Substitutions in an antibody Fv against Enterobacter DNA polymerase V

The starting design was an antibody Fv modelled against helices and neighbouring loops of Enterobacter DNA polymerase V, possibly just one domain of that protein. All structures and effects on binding here were computed, not measured, and may be mistaken.

Target: MPRSYEIRAAFVEAIQQNQEGYICIRTSDFIASLRKKNWHFTQDDANAWIKQYQPDFADKTTDGSENRYWILRNMGRVF

Starting design: VH: QVQLVQSGAEVKKPGASVKVSCKAFGYTFTDSDMHWVRQAPGQGLEWVGWIDTDDGETNYAQKFQGRVTMTRDTSISTAYMELSRLRSDDTAVYYCARRKTLMTPFDIWGQGTMVTVSS VL: DIQMTQSPSSVSASVGDRVTIACRASESVSVALNWYQQRPGKAPQLLIYAINILQSGVPSRFSGSGSGTDFTLTINSLQPEDFATYYCQQSYSLPFTFGGGTKLEIK

Folding the sequences together gives this model.
Amino acid sequence: MPRSYEIRAAFVEAIQQNQEGYICIRTSDFIASLRKKNWHFTQDDANAWIKQYQPDFADKTTDGSENRYWILRNMGRVF
Amino acid sequence: QVQLVQSGAEVKKPGASVKVSCKAFGYTFTDSDMHWVRQAPGQGLEWVGWIDTDDGETNYAQKFQGRVTMTRDTSISTAYMELSRLRSDDTAVYYCARRKTLMTPFDIWGQGTMVTVSS
Amino acid sequence: DIQMTQSPSSVSASVGDRVTIACRASESVSVALNWYQQRPGKAPQLLIYAINILQSGVPSRFSGSGSGTDFTLTINSLQPEDFATYYCQQSYSLPFTFGGGTKLEIK
Repeated sequence: MPRSYEIRAAFVEAIQQNQEGYICIRTSDFIASLRKKNWHFTQDDANAWIKQYQPDFADKTTDGSENRYWILRNMGRVF
Repeated sequence: QVQLVQSGAEVKKPGASVKVSCKAFGYTFTDSDMHWVRQAPGQGLEWVGWIDTDDGETNYAQKFQGRVTMTRDTSISTAYMELSRLRSDDTAVYYCARRKTLMTPFDIWGQGTMVTVSS
Repeated sequence: DIQMTQSPSSVSASVGDRVTIACRASESVSVALNWYQQRPGKAPQLLIYAINILQSGVPSRFSGSGSGTDFTLTINSLQPEDFATYYCQQSYSLPFTFGGGTKLEIK
């Protein structure tokens, strides 16, 4: 059930706002949130799910790790 | 143009059922969830439930559990909400609303369907 | 369920005024806090999502702020078309819940 409401809820619950005000999520935080709901994703599973179902989030990882850093794409925000 | 068009107003007696339709235009129906929200006259907004338009999974607010059924027909891009065992306090405008993304809930609303329950 | 409390329930203000509307969640909703405008006889319209992001087409006199449990909608330089009822809403967890609404009357 790749779009299960529990998986979507886990994604929303793992979203944070960084110091610059961008809406962001770490893959590891999504995995931890999923585990609380008895969903057990690997980093590959979680990264694939985000790429497929959350296209508004861009991969902004700078260190090459599979714990990807995702930022909500340009929305015309002014801080 | 993206829009949601709902079926017309209904007048029902207590104990009856009503089925409201919501037809989507201008986007891929199965890419977005459909939610239902009601508003009694002069009152605020109350969430009724949700359907995943792709696989048909549903979630209902507890107060409607057992009385509401949400369905969809993907071939005509239409969502339905059926409410049974109607009471006078079910009198409200019923809206369908699309949740485009997890971050932009309810960006498009239907025009509303007035359901009046009176003896 | 997460309760959303809005204040004030109504406000009267003049064109050109600055108006603030408060919304409080009974527990953290993270950034999943949205604002809707409802003009009389019309469906609600999304104004702001994710605390402070303006929906396309919304004038810049509208702004949102807050975090976690405490949120504010601000309307700068109030215009006659801003006469409406405003609702906050959390989209953090089901069931989604709305504040009780704030009716804005223009004097």

Numbering is sequential along each chain, with binder residues marked heavy or light. Heavy Asp33 and Asp52 formed salt bridges with target Arg8, and heavy Asp52 also paired with target Arg3. In CDR-H3, heavy Leu102 and Met103 lay on a largely hydrophobic surface. Heavy Trp50 and light Leu94 met target Tyr5. Each step was made on the best design so far, the template.

Step 1 combined heavy Asp31Gln, Asn59Phe and Leu102Ile with light Ala32Leu. Heavy Asp31, heavy Asn59 and light Ala32 had grazed target Arg3, Tyr5 and Val12, respectively, while heavy Leu102 sat against target Arg8, Phe11, Val12 and Gln54. With these substitutions present, predicted binding appeared enhanced, and the variant became the template. The phenylalanine settled against target Tyr5 and the new leucine against target Val12. The isoleucine kept its predecessor's partners, and the glutamine had no lasting contact. Added hydrophobic burial probably helped, though no single substitution could be credited.

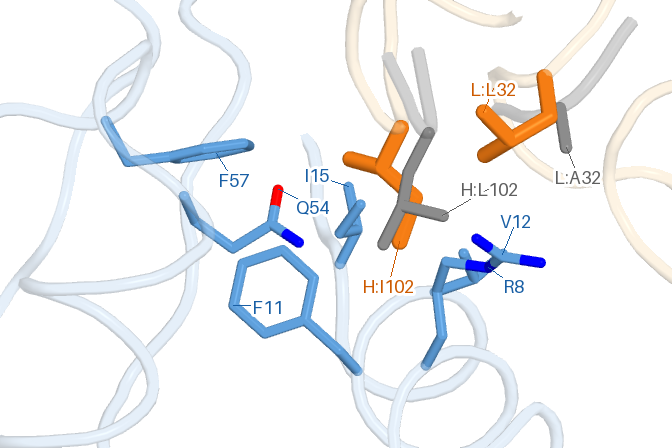
Heavy Leu102Ile and light Ala32Leu, old side chains gray and new orange, with target residues including Arg8, Phe11, Val12 and Gln54 in blue. In every panel, a dashed line is a polar contact in that particular model; the text counts only contacts that most of the models share.

Step 2, light Tyr92Arg, replaced a CDR-L3 ring resting on target Val12 and Glu13. With it, the modelled hold loosened. Arginine kept only the glutamate contact, suggesting that covering the valine mattered more than offering an opposite charge.

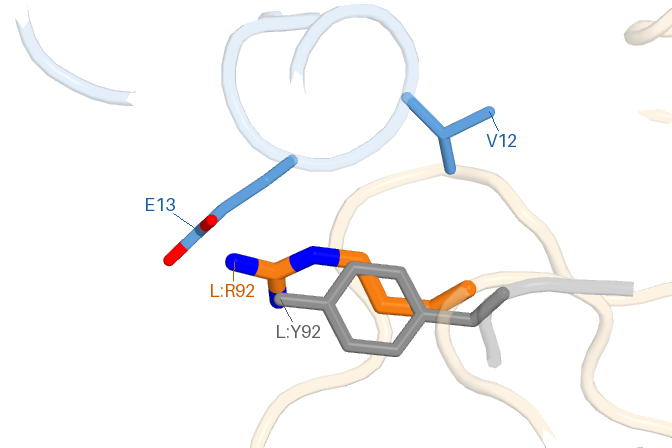
Light Tyr92Arg with target Val12 and Glu13.

Step 3, heavy Asp33Tyr, replaced the CDR-H1 acid paired with target Arg8. In brief, the prediction was much worse. The variant could not be placed reliably; lost charge pairing and added bulk were both plausible causes.

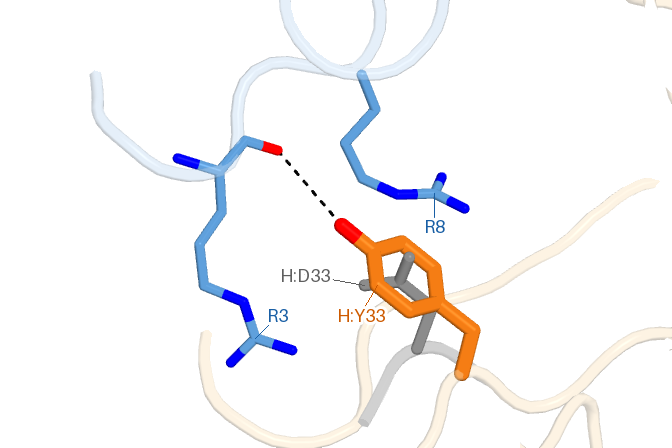
Heavy Asp33Tyr with target Arg3 and Arg8.

Step 4 joined heavy Ser32Thr to light Leu32Ile, Ala50Leu and Ile53Gln. The serine had no stable partner, light Leu32 covered target Val12, and both CDR-L2 residues brushed target Ile23. With these swapped in, the binder was predicted to bind much like the template. The pose moved: light Leu50 and Gln53 met target Met75, and the glutamine hydrogen-bonded to the backbone of target Gly76 and Arg77. Light Ile32 only skimmed target Val12, so gains and losses may have cancelled.

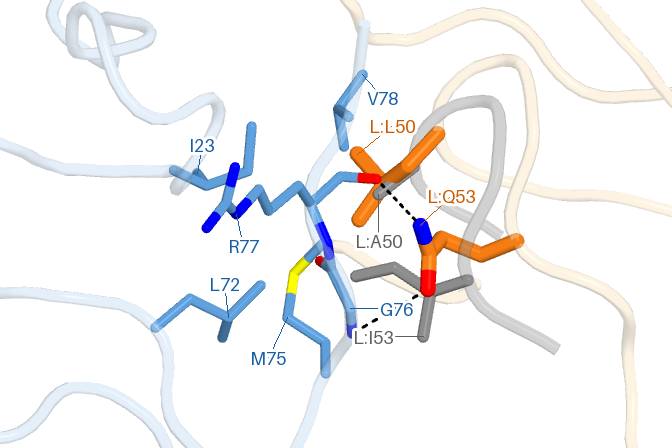
Light Ile53Gln and Ala50Leu near target Ile23, Met75, Gly76 and Arg77.

Step 5, heavy Thr30Ser, trimmed a CDR-H1 residue with no persistent contact in the template. It produced no net change in computed binding. Serine was equally unengaged, so the methyl group seemed dispensable.

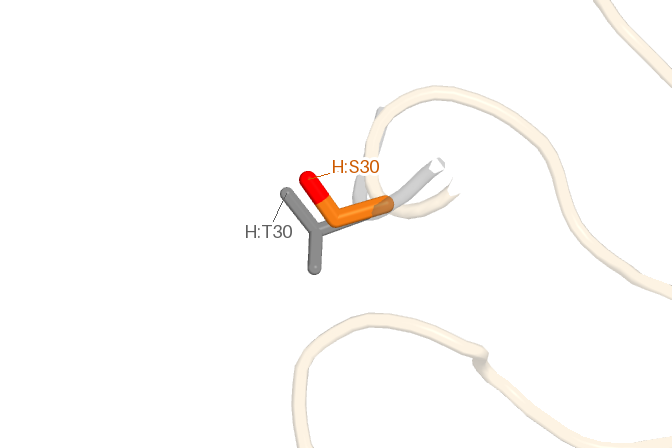
Heavy Thr30Ser, with no target residue near enough to draw.

Step 6, light Leu94Lys, changed a CDR-L3 residue lying against target Tyr5. In its presence, predicted binding appeared greatly diminished. No dependable pose emerged, but burying a charge in a hydrophobic contact would probably be costly.

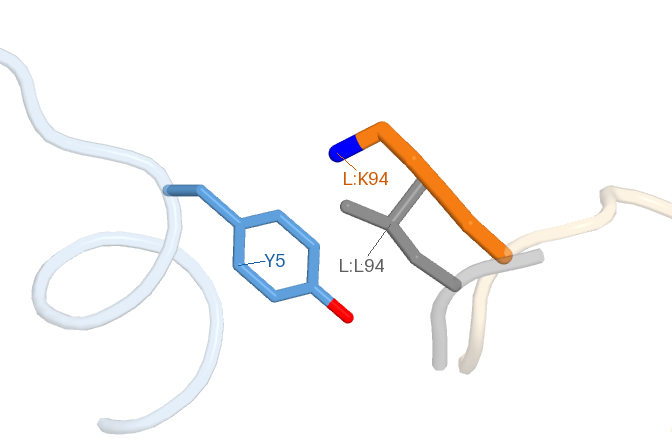
Light Leu94Lys with target Tyr5.

Step 7, light Tyr92Asn, returned to the ring over target Val12 and Glu13. With asparagine there, the predicted grip slackened. The short polar side chain scarcely reached the valine, again suggesting a need for broad nonpolar cover.

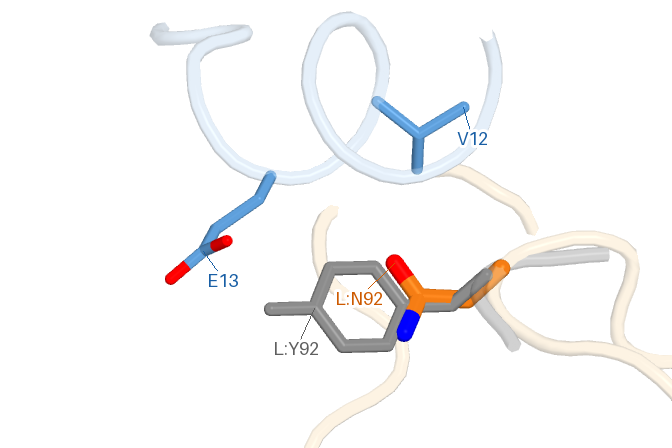
Light Tyr92Asn with target Val12 and Glu13.

Step 8, heavy Met103Ile, altered the contact with target Ile23, Phe57 and Leu72. In a word, the prediction was neutral. Isoleucine traded target Ile23 for Ile15 and kept the rest, so this patch apparently accepted either hydrophobic shape.

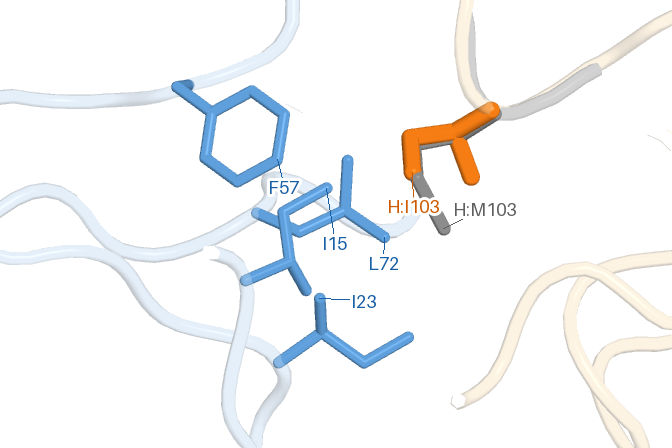
Heavy Met103Ile with target Ile15, Ile23, Phe57 and Leu72.

Step 9 combined heavy Asp33Trp and Glu57Val with light Tyr49Phe and Leu54Gln. The aspartate had paired with target Arg8, and the glutamate had leaned on target Tyr5. The framework tyrosine grazed target Met75 and Arg77, while the leucine had no regular partner. The binder ended up far weaker by prediction, without a trustworthy pose. Another aromatic at heavy 33 was the likeliest cause, given step 3, but was not isolated.

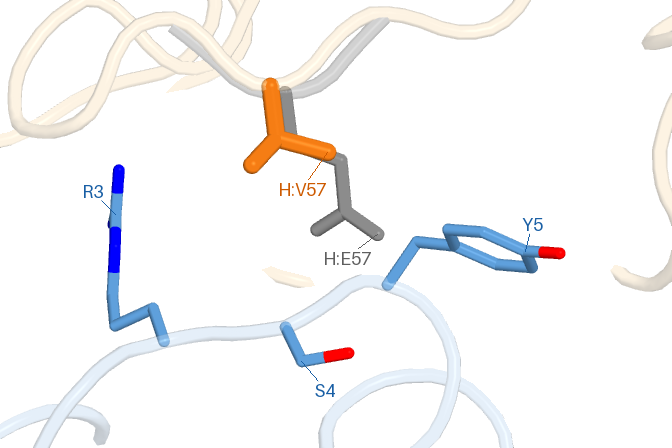
Heavy Glu57Val, overlaid on the template's pose, with target Arg3, Ser4 and Tyr5.

Step 10 made heavy Asp52Glu and Phe59Tyr with light Leu54Tyr and Tyr92Val. In the template, heavy Asp52 and light Leu54 lacked stable contacts, heavy Phe59 met target Tyr5, and light Tyr92 covered target Val12 and Glu13. The set produced a loss in predicted binding. In a shifted pose, heavy Glu52 bridged to target Arg8 and heavy Tyr59 stayed on target Tyr5, while light Tyr54 brushed the target's C-terminal end. Light Val92 kept only target Val12. Losing that ring may have contributed, as in steps 2 and 7.

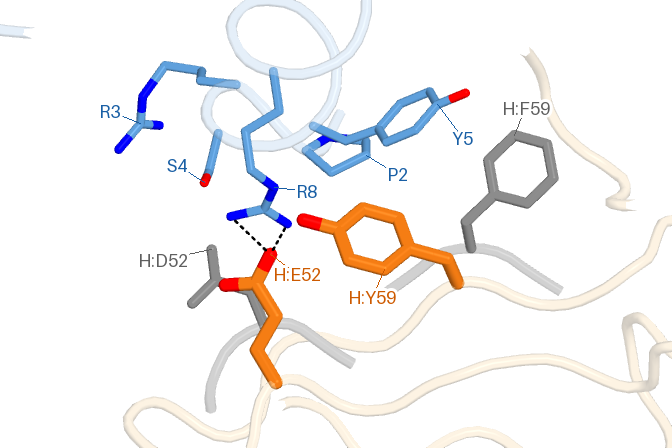
Heavy Phe59Tyr and Asp52Glu near target Arg3, Tyr5 and Arg8.

Step 11, still on the step 1 template, was heavy Arg99Glu, reversing a CDR-H3 charge close to target Arg8. In its presence, predicted binding appeared greatly enhanced, and it was carried forward. Glutamate formed a salt bridge with that arginine, which heavy Asp33 released. As the pose shifted, heavy Gln31 hydrogen-bonded to the backbone of target Gln52, and the backbone of heavy Ile102 to target Gln54. Turning repulsion into attraction probably drove the gain.

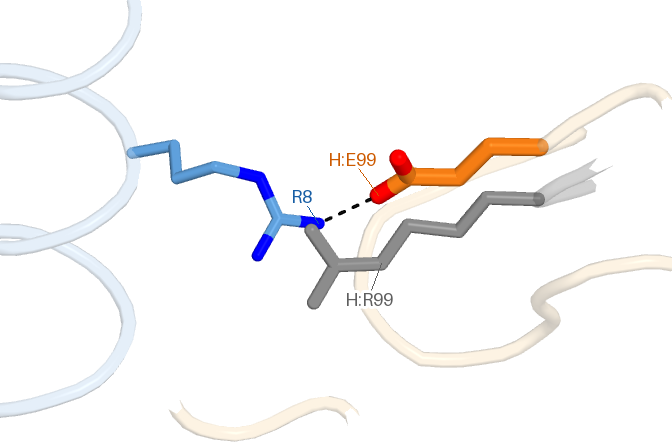
Heavy Arg99Glu with target Arg8.

Step 12, heavy Asp54Glu, lengthened a CDR-H2 acid that just reached target Tyr53. With it, the modelled hold stayed about the same. A new hydrogen bond to that tyrosine was perhaps offset by one lost between heavy Glu57 and the backbone of target Tyr5.

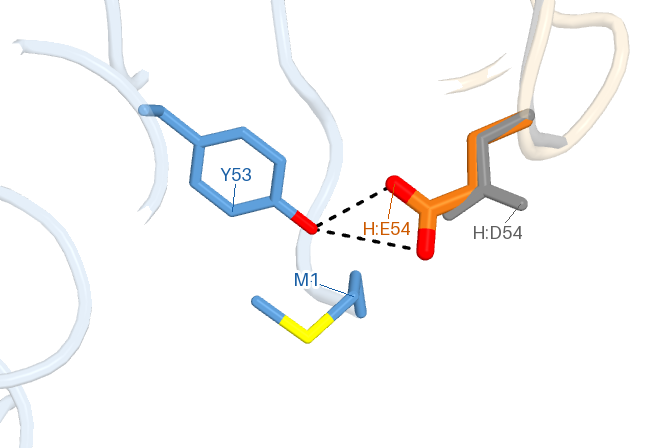
Heavy Asp54Glu with target Met1 and Tyr53.

Step 13, heavy Trp50Arg, replaced a CDR-H2 ring touching target Tyr5. The computed verdict, in a word, was neutral. Arginine hydrogen-bonded to the backbone of target Arg3, possibly compensating for the missing ring.

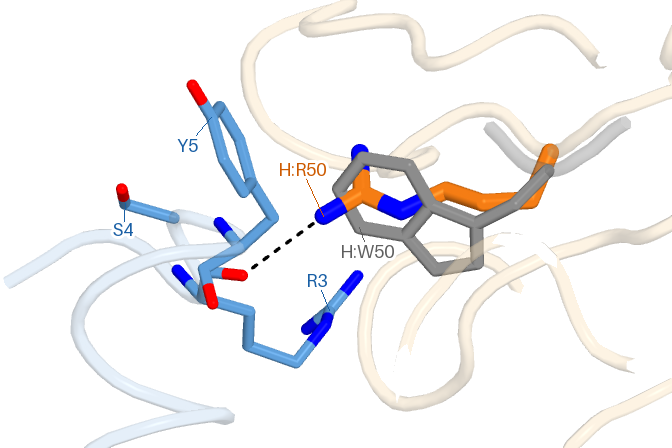
Heavy Trp50Arg with target Arg3, Ser4 and Tyr5.

Step 14, heavy Ile102Trp, changed the residue seated among target Arg8, Phe11, Val12 and Gln54. With tryptophan swapped in, the design became a much weaker predicted binder. The pose moved, the backbone hydrogen bond to target Gln54 vanished, and the ring met only target Val12. It was probably too large for a site that accommodated leucine and isoleucine.

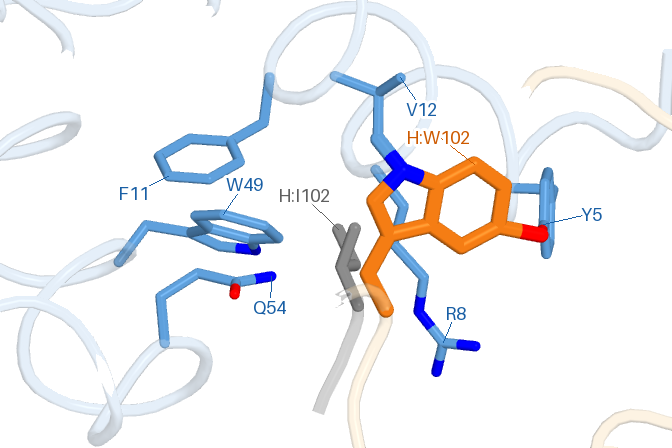
Heavy Ile102Trp near target Arg8, Phe11, Val12 and Gln54.

Step 15, light Ser91Lys, altered a CDR-L3 residue whose backbone hydrogen-bonded to target Arg8. Introduced into the template, it reduced computed binding. Lysine put a positive charge beside that arginine, and the hydrogen bonds gained in step 11 disappeared. Repulsion seemed to outweigh the return of heavy Asp33's bridge to target Arg8.

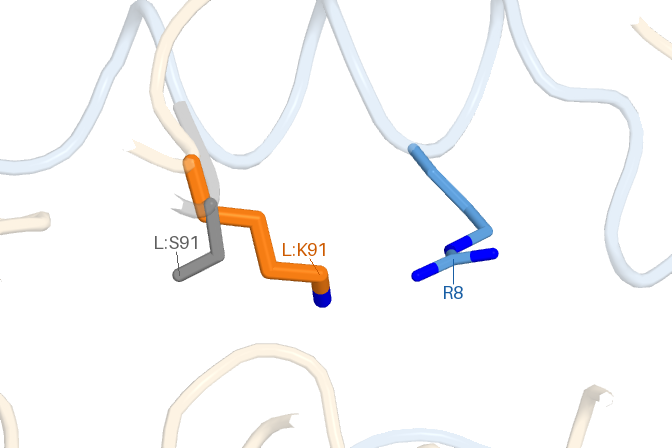
Light Ser91Lys with target Arg8.

Step 16 combined heavy Glu57Tyr and Met103Asn with light Ile53Phe and Leu94Gln. The glutamate had hydrogen-bonded to target Ser4 and Tyr5, and the methionine had covered target Ile23, Phe57 and Leu72. The light residues had met target Met75 and Tyr5, respectively. With all these present, predicted binding appeared sharply diminished. The placement was too uncertain to read contacts, though polar amides at formerly hydrophobic positions were a plausible cause.

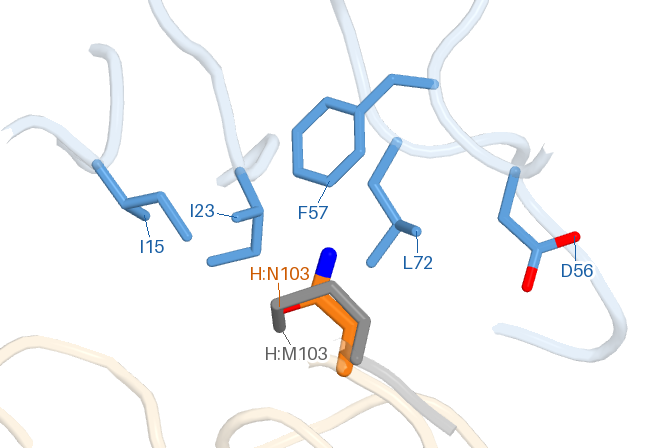
Heavy Met103Asn near target Ile15, Ile23, Phe57 and Leu72.

Step 17, heavy Thr101Gln, changed a CDR-H3 residue lying along target Pro55 and hydrogen-bonding to target Asp56. With glutamine in place, the predicted grip held steady. It added contact with target Gln54 and a hydrogen bond to the backbone of target Asp56. The contacts did not explain the lack of gain.

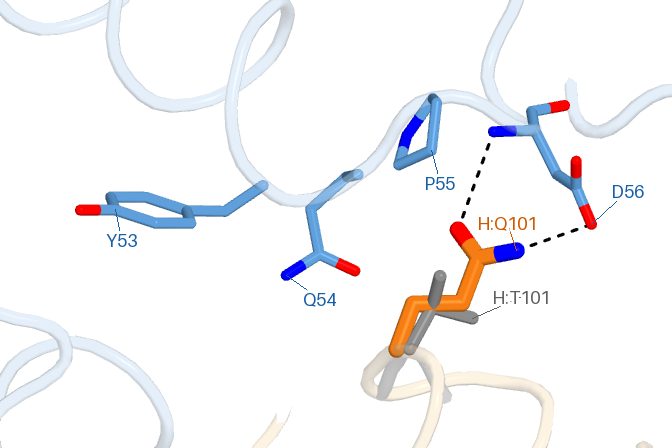
Heavy Thr101Gln near target Gln54, Pro55 and Asp56.

Step 18, heavy Thr104Ile, replaced another CDR-H3 hydrogen bond partner of target Asp56. Summed up in a word, the prediction was better, and the substitution was kept. Isoleucine rested against the aspartate, while heavy Ile102 lost touch with target Val12. Extra nonpolar bulk may have fitted more snugly, but the contacts alone did not account for the gain.

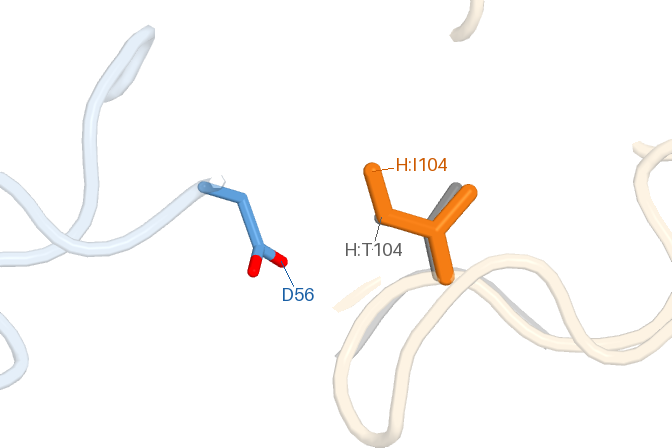
Heavy Thr104Ile with target Asp56.

The best design overall carried heavy Asp31Gln, Asn59Phe, Arg99Glu, Leu102Ile and Thr104Ile, plus light Ala32Leu. It had a confidently modelled interface and was predicted to bind far better than the start.

Final design: VH: QVQLVQSGAEVKKPGASVKVSCKAFGYTFTQSDMHWVRQAPGQGLEWVGWIDTDDGETFYAQKFQGRVTMTRDTSISTAYMELSRLRSDDTAVYYCAREKTIMIPFDIWGQGTMVTVSS VL: DIQMTQSPSSVSASVGDRVTIACRASESVSVLLNWYQQRPGKAPQLLIYAINILQSGVPSRFSGSGSGTDFTLTINSLQPEDFATYYCQQSYSLPFTFGGGTKLEIK

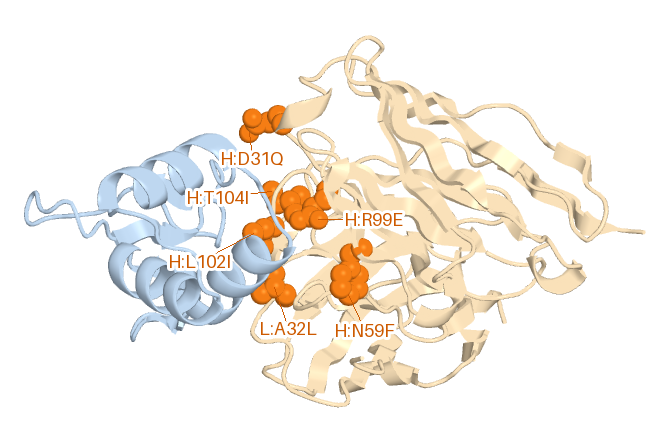
The final complex, target pale blue and binder pale orange, with side chains changed from the start as orange spheres.

The predictions favored acids facing the target's arginines: heavy Glu99 at target Arg8 and, in the final pose, heavy Asp33 and Asp52 at target Arg3. They also favored medium-sized hydrophobic side chains at heavy 102 to 104, across the surface around target Phe11, Asp56 and Phe57. Light Tyr92 and Leu32 covered target Val12, while light Leu94 and heavy Phe59 flanked target Tyr5. The predictions disfavored positive charge at heavy 99 or light 91 and 94, aromatic bulk at heavy 33 or 102, and removal of the ring at light 92. Extra hydrogen bonds alone brought no clear predicted benefit; matching charge and fitting nonpolar shape appeared to count for more.